The target, a bacterial carrier domain-containing protein, posed a problem of mixed chemistry. Its site combined nonpolar helical side chains, which favor burial, with polar and largely acidic groups, which are costly to strip of water unless given a partner. The structures and outcomes described here came from a prediction model and may not reflect real binding.

Target sequence: MITRKQSLDLVIQRLGSLALELGKPALLNADESTHLFGDAAHLDSIGLVTLIADLEQDIFNQFGKRVTLADEKAMSRLTSPFRRVGLLADYMVEVVNKV

Starting design, a 94-residue minibinder: GPERKKAVEKKFDEFKAKFQGEIAASTKAGDKGKTGLYRALLFFTRSARAVFKTGSKKIKDDLMEFGNNAVKALNKKNAKIFEDNAAKILALLN

The predicted pose of the binder on its target:
């Protein structure tokens, strides 16, 4: 089981690590409203798929669950979970807890 | 009809398996450039499959935006590989 706070903290932590690798300091201070991918976003496609892969590994390491965040369910949603930090955090809670 | 839909779904499964295998191989080899390439292709494949199942113009627009950004983020060789595979995947939508 993952809480929303745990999920949000994972996303923010990985964004901080990725911010340093990509030279994008704005991501060091990310919050729920921070744009990830799409219009006015901070990540290109490689950055996004790197973040997703790192989060999947973090989920496995911390919760013992092998999840796929970029699946058909994610792609079919009216609002993409990959556009903002908060949306991704909410989606991760859903996927990890399977509610 | 139903047989065409089944054949297209099988093709999506084949692309997914191919790119998952390439991700595993390139990760083992320490080739971050190819790992990024095939992660981008895997994401593109999944998004295209969602377009196929729903007919959503919004998902199609998001797919095309992702593809353009992937090409810009990849080196010239890997951008060519991405474009060639993406064209084959997009053909499944017709």
């Amino acid at each position: 089981m993952i809480t929303r706070k745990q999920s949000l903290d994972l996303v923010i932590q990985r964004l901080g690590s990725l911010a340093l690798e990509l030279g994008k300091p704005a991501l060091l201070n990310a919050d729920e409203s921070t744009h990830l991918f799409g219009d006015a976003a901070h990540l290109d496609s490689i950055g996004l798929v790197t973040l997703i892969a790192d989060l999947e590994q973090d989920i496995f390491n911390q919760f013992g669950k092998r999840v796929t965040l970029a699946d058909e369910k994610a792609m079919s949603r009216l609002t993409s979970p990959f556009r903002r930090v908060g949306l991704l955090a909410d989606y991760m809670v859903e996927v990890v807890n399977k509610v | 009809g139903p047989e065409r839909k089944k054949a297209v779904e099988k093709k999506f499964d084949e692309f997914k398996a191919k790119f998952q295998g390439e991700i595993a191989a390139s990760t083992k080899a320490g080739d971050k450039g190819k790992t990024g390439l095939y992660r981008a292709l895997l994401f593109f494949t999944r998004s295209a499959r969602a377009v196929f199942k729903t007919g959503s113009k919004k998902i199609k627009d998001d797919l095309m935006e992702f593809g353009n950004n992937a090409v810009k983020a990849l080196n010239k060789k890997n951008a060519k590989i991405f474009e060639d595979n993406a064209a084959k995947i997009l053909a499944l939508l017709n």

The binder initially engaged the site through its second and third helices. Its Phe43 lay against the target's Leu48, Val49, Ile52, Ala70, Met75 and Phe82, and its Phe66 against the target's Phe37, Ser45 and Val49. Each mutant carried two substitutions in the binder and was built from, and compared with, the running best.

## Mutant 1

The predicted effect on affinity of aspartate in place of Gly33 and leucine in place of Ser47 was strongly beneficial. Both lay in helix 2, but position 33 made no lasting target contact. Where serine had only grazed the target's Met75, leucine packed against it, plausibly burying more nonpolar surface. The binder's Glu65 also gained a salt bridge to the target's Arg83. Neither substitution was tested alone, and both were carried into the new running best.

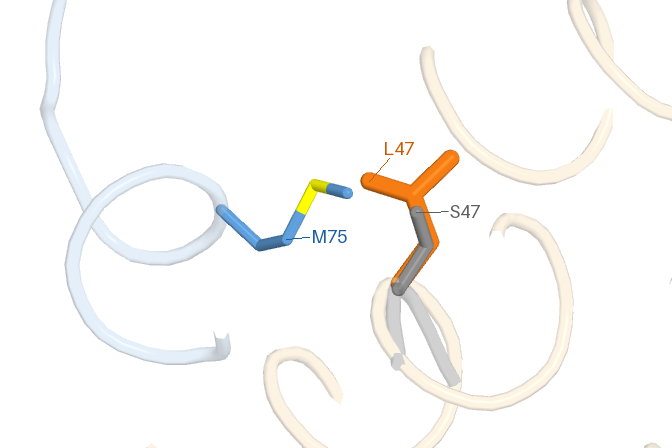
Leucine in place of Ser47 beside the target's Met75, with the old side chain gray, the new one orange and target residues blue. Only one of the repeated predictions is pictured each time, with dashes for its possible hydrogen bonds; the text goes by what most predictions agree on, which may be fewer bonds.

## Mutant 2

Phenylalanine in place of Arg39, with tryptophan in place of Glu65, was predicted to weaken binding greatly. In helix 2, phenylalanine covered the target's Val49 and Ala53 as arginine had. In helix 3, tryptophan lay against the target's Phe37, Gly38 and Ala41 but gave up the salt bridge to its Arg83. Both charges were retained in the running best.

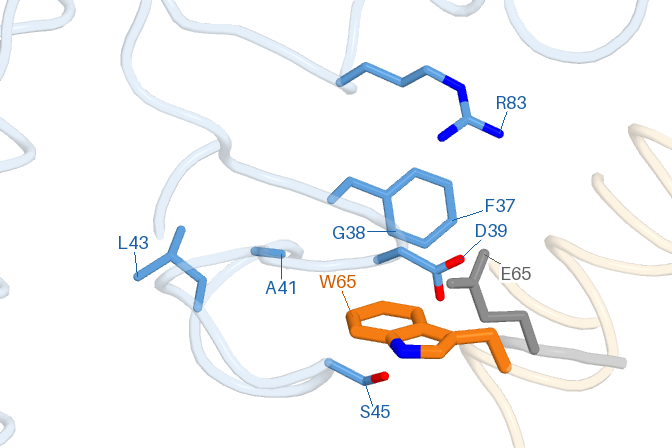
Tryptophan in place of Glu65, with the target's Phe37, Gly38, Asp39, Ala41 and Arg83.

## Mutant 3

Applied to the running best, leucine in place of Arg39 and serine in place of Ala73 strongly disfavored predicted binding. No reliable complex emerged, so new contacts could not be assessed. Ala73, in helix 3, had touched the target's Asp44. A second setback involving Arg39 hinted that nonpolar side chains were poor replacements there.

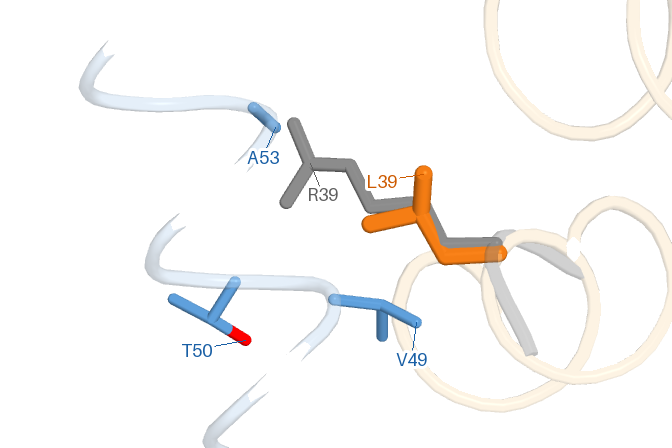
Leucine in place of Arg39, overlaid on the earlier pose near the target's Val49, Thr50 and Ala53.

## Mutant 4

With leucine in place of Phe43 and threonine in place of Ala70, the modelled association deteriorated sharply. The binder could not be placed with confidence. Leucine may have underfilled the hydrophobic patch beneath helix 2, or branched threonine may have disturbed the helix 3 backbone where it hydrogen-bonded to the target's Ser45.

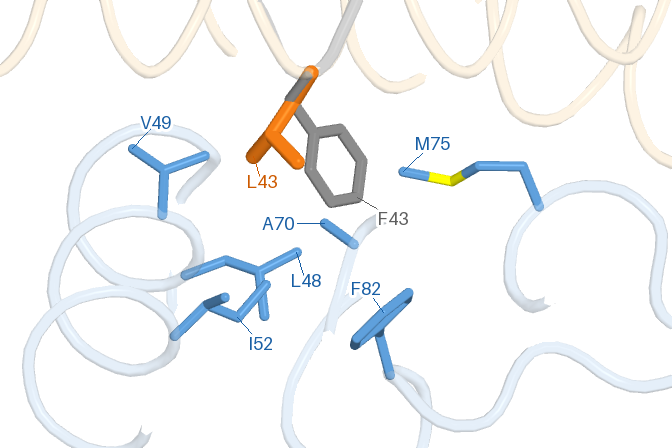
Leucine in place of Phe43, overlaid on the earlier pose among the target's Leu48, Val49, Ile52, Met75 and Phe82.

## Mutant 5

For valine in place of Arg46 and threonine in place of Asn69, the model expected binding to hold. Valine, in helix 2, lost a hydrogen bond to the backbone of the target's Ala70 but added packing on its Asp71 and Glu72. Threonine, in helix 3, preserved asparagine's packing without its hydrogen bonds to the target's Ser45. Gains and losses may have cancelled, and neither substitution was kept.

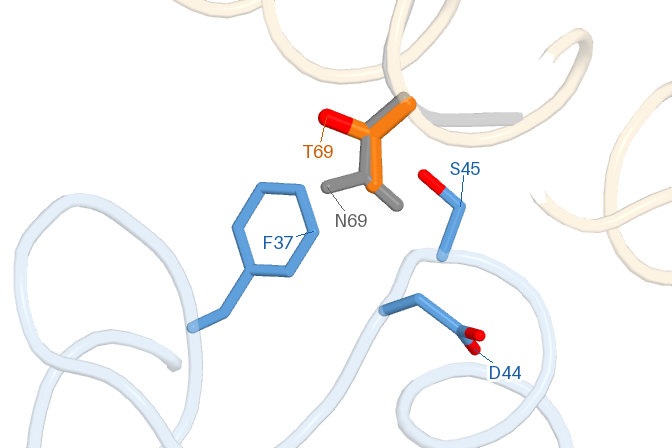
Threonine in place of Asn69, with the target's Phe37, Asp44 and Ser45.

## Mutant 6

Predicted affinity following phenylalanine in place of Leu47 and lysine in place of Ala73 was lower. Phenylalanine still met the target's Met75, and lysine touched the target's Asp44 without forming a salt bridge. The binder's Arg46 lost its hold on the target's Ala70 and Met75, perhaps crowded by the neighboring ring.

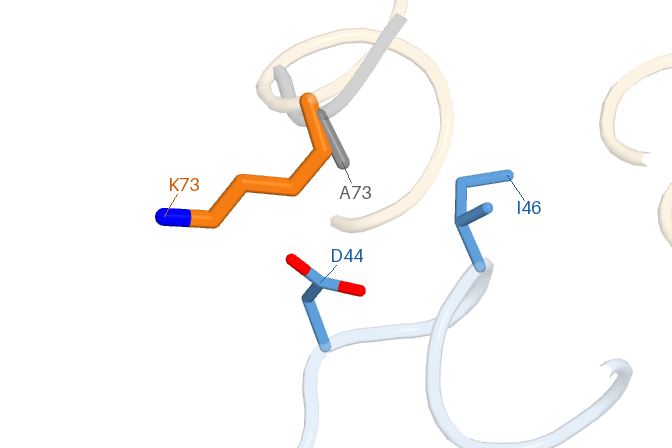
Lysine in place of Ala73, with the target's Asp44 and Ile46.

## Mutant 7

The computed effect on affinity of glutamate in place of Arg46 and aspartate in place of Asn68 was beneficial. Position 68, in helix 3, had no persistent target contact. Glutamate kept the packing on the target's Met75, extended it to Asp71 and Glu72, and hydrogen-bonded to the backbone of Glu72 rather than Ala70. A carboxylate can accept a bond from a backbone amide, which may have offset its acidic surroundings. The pair was carried forward as the running best.

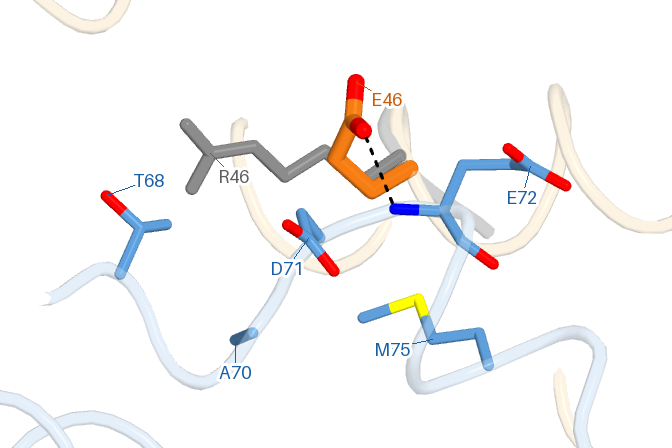
Glutamate in place of Arg46, with the target's Ala70, Asp71, Glu72 and Met75.

## Mutant 8

Serine in place of Glu46, with asparagine in place of Ala73, left predicted binding about unchanged. Serine bonded to the backbone of the target's Ala70 and still touched its Asp71 and Met75, while asparagine met the target's Asp44 as alanine had. Glutamate's particular hydrogen bond thus appeared replaceable, though the running best stood.

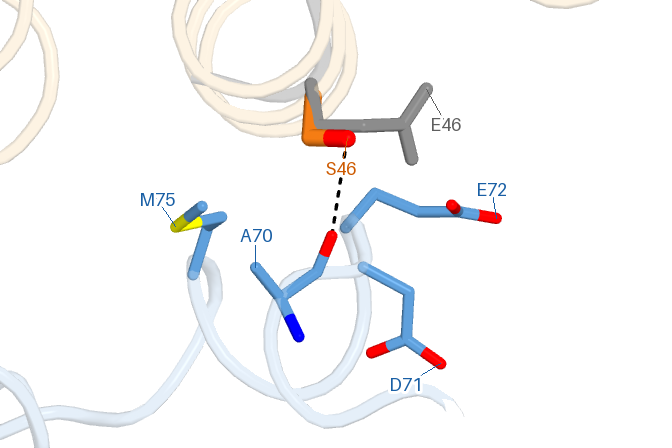
Serine in place of Glu46, with the target's Ala70, Asp71, Glu72 and Met75.

## Mutant 9

Applied to the running best, tryptophan in place of Asp62 and serine in place of Asn69 were binding-neutral in the model. Tryptophan, in helix 3, traded a salt bridge to the target's Arg83 for packing on its Phe37, Leu48, Ser80 and Arg83, plus a hydrogen bond to Ser80. Serine preserved the bonds to the target's Ser45. The binder's Phe43 and Glu46 lost some contacts, possibly offsetting the added surface, and the mutant was not adopted.

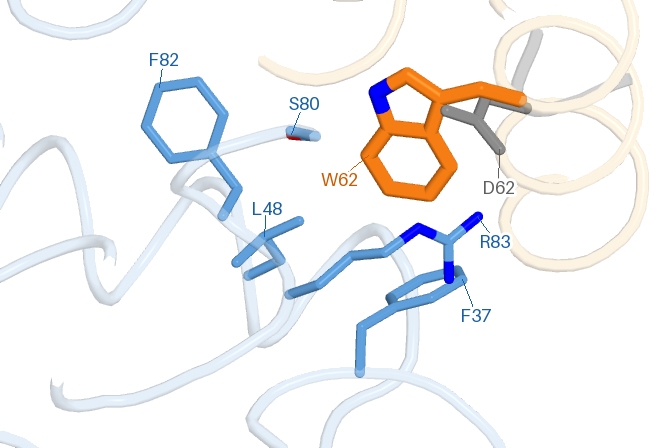
Tryptophan in place of Asp62, with the target's Phe37, Leu48, Ser80, Phe82 and Arg83.

## Mutant 10

With asparagine in place of Phe43 and aspartate in place of Asn69, the predicted association deteriorated severely. No dependable pose was found. On the earlier geometry, a polar amide would have faced the target's hydrophobic patch, and a new negative charge would have adjoined its Asp44. Either could have been costly.

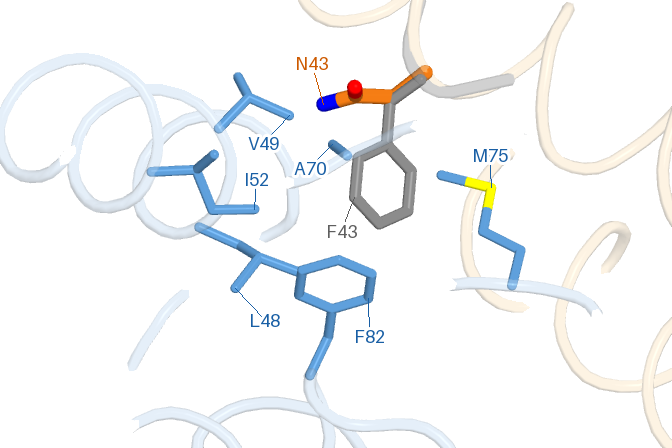
Asparagine in place of Phe43, overlaid on the earlier pose among the target's Leu48, Val49, Ile52, Met75 and Phe82.

## Mutant 11

For tyrosine in place of Glu46 and valine in place of Leu74, the model expected binding to fall steeply. It settled on no clear arrangement. Tyrosine may have been too bulky beside the target's Asp71 and Glu72, or valine, in the binder's loop, too short to cover the target's Ile46 as leucine had.

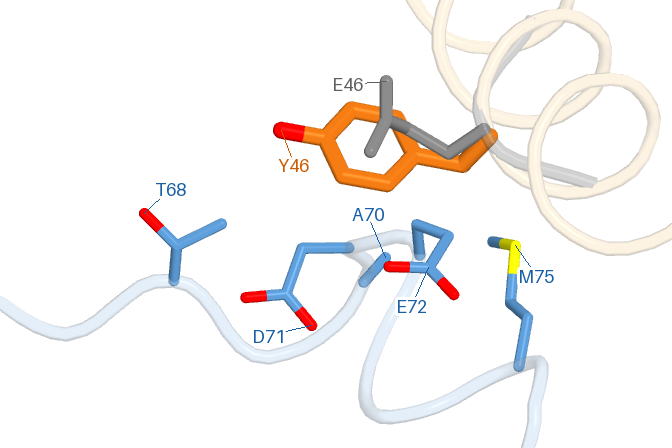
Tyrosine in place of Glu46, overlaid on the earlier pose near the target's Asp71, Glu72 and Met75.

## Mutant 12

Predicted affinity following aspartate in place of Phe43 and glutamine in place of Glu46 was far lower. The complex could not be modelled reliably. Because position 46 had accommodated several uncharged residues, the likelier cause was a carboxylate replacing the ring on the target's hydrophobic patch.

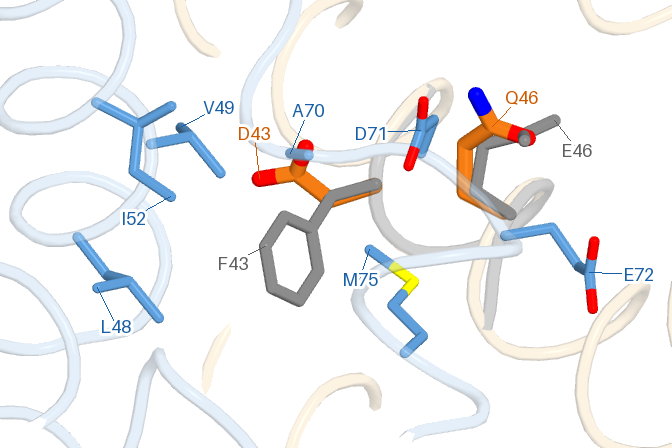
Aspartate in place of Phe43 and glutamine in place of Glu46, overlaid on the earlier pose near the target's Leu48, Val49, Ile52, Glu72 and Met75.

## Mutant 13

The expected effect on affinity of proline in place of Ala70 and lysine in place of Leu74 was detrimental. Proline, which lacks an amide hydrogen, lost the backbone bond to the target's Ser45, and the binder's Asn69 lost one of its bonds to that serine. Lysine exchanged packing on the target's Ile46 for a salt bridge to its Asp44, apparently insufficient compensation.

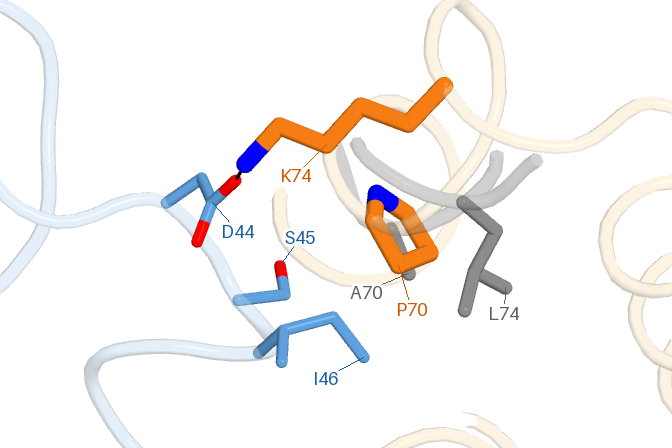
Proline in place of Ala70 and lysine in place of Leu74, with the target's Asp44, Ser45 and Ile46.

## Mutant 14

Glycine in place of Phe43, with methionine in place of Phe66, weakened modelled binding drastically. No credible binding mode remained. The binder had lost both rings that covered the target's nonpolar surface from Phe37 to Phe82, although their separate contributions could not be resolved.

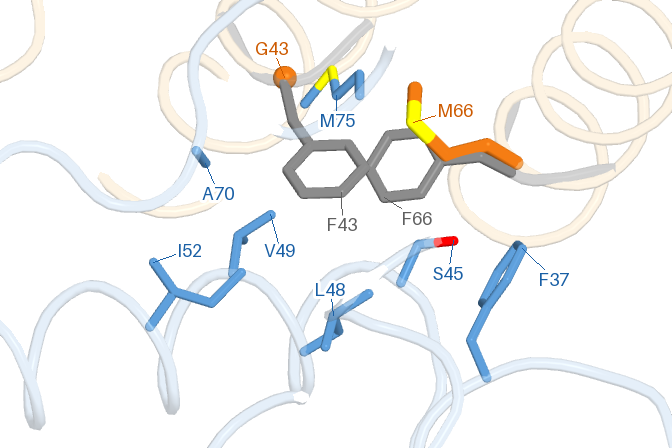
Glycine in place of Phe43 and methionine in place of Phe66, overlaid on the earlier pose near the target's Phe37, Ser45, Leu48, Val49 and Met75.

## Mutant 15

Applied to the running best, valine in place of Glu46 and tryptophan in place of Glu65 were predicted to be binding-neutral. Valine kept glutamate's packing without its hydrogen bond. Tryptophan lost the salt bridge to the target's Arg83 but hydrogen-bonded to its Asp39, replacing a close approach of like charges. This tolerance pointed toward Phe39 as the liability in mutant 2, although the backgrounds differed. The running best was retained.

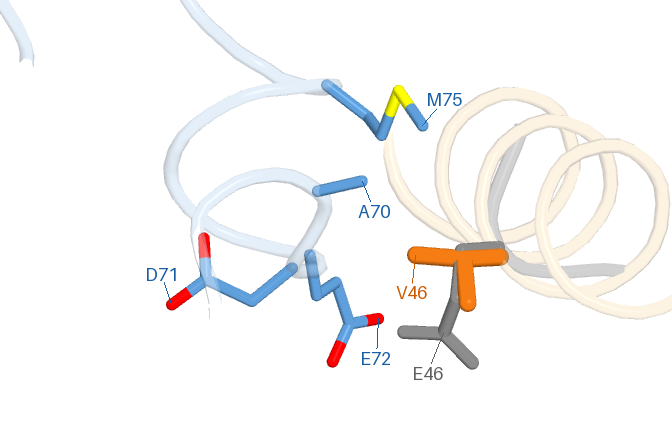
Valine in place of Glu46, with the target's Ala70, Asp71, Glu72 and Met75.

## Mutant 16

With methionine in place of Lys53 and glutamine in place of Glu65, the computed association deteriorated markedly. Methionine, in helix 2, lost lysine's salt bridge and scarcely reached the target's Glu72. Glutamine held neither the target's Arg83 nor its Phe37. Two ion pairs had thus gone without replacement, the probable source of the decline.

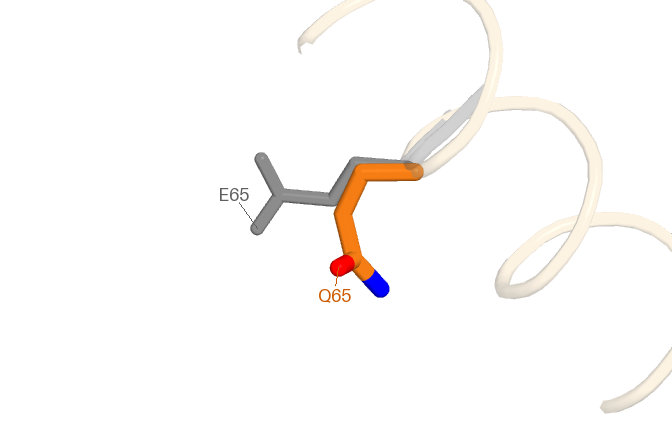
Glutamine in place of Glu65, with the old binder overlaid on the new pose and no target residue near enough to draw.

## Mutant 17

For histidine in place of Asn69 and proline in place of Ala70, the model expected binding to fall. Both still touched the target's Ser45, but neither hydrogen-bonded to it. Mutant 5 had tolerated losing the bonds from position 69, which suggested that proline, here as in mutant 13, was the more damaging substitution.

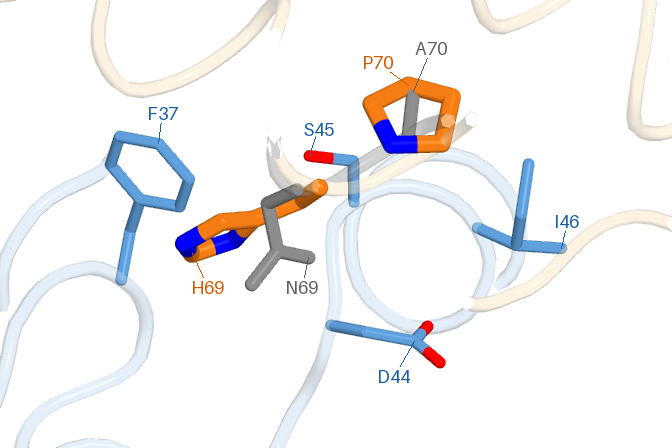
Histidine in place of Asn69 and proline in place of Ala70, with the target's Phe37, Asp44, Ser45 and Ile46.

## Requirements of the site

Mutant 7 was the best design overall, carrying Asp33, Glu46, Leu47 and Asp68. Its interface was modelled with confidence, and its predicted binding far exceeded that of the starting design.

Final sequence: GPERKKAVEKKFDEFKAKFQGEIAASTKAGDKDKTGLYRALLFFTELARAVFKTGSKKIKDDLMEFGDNAVKALNKKNAKIFEDNAAKILALLN

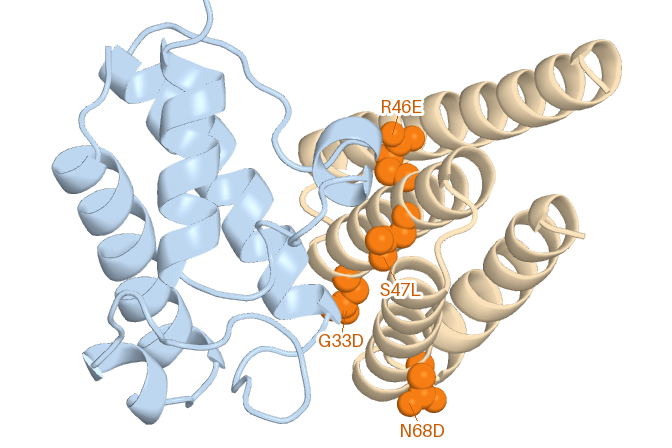
The final complex, with the target pale blue, the binder pale orange and side chains that differ from the start as orange spheres.

Because substitutions came in pairs, preferences at single positions remained inferences. The predictions favored a hydrophobic center on the binder: Phe43 on the target's broad nonpolar patch, Phe66 beside it, Leu47 against the target's Met75 and Leu74 over its Ile46. Around this, they favored Arg39 across the target's Val49 and Ala53, Lys53 paired with its Glu72, and Ala70 with a backbone free to bond to its Ser45.

Other binder positions were more permissive. Glutamate, serine or valine served at 46, and asparagine, serine or threonine at 69. Positions 62 and 65 accepted either an acid paired with the target's Arg83 or a tryptophan supplying alternative contacts. The predictions argued against smaller or polar residues at 43, nonpolar residues at 39, proline at 70, removing salt bridges without compensation and, more tentatively, aromatic rings at 46 or 47.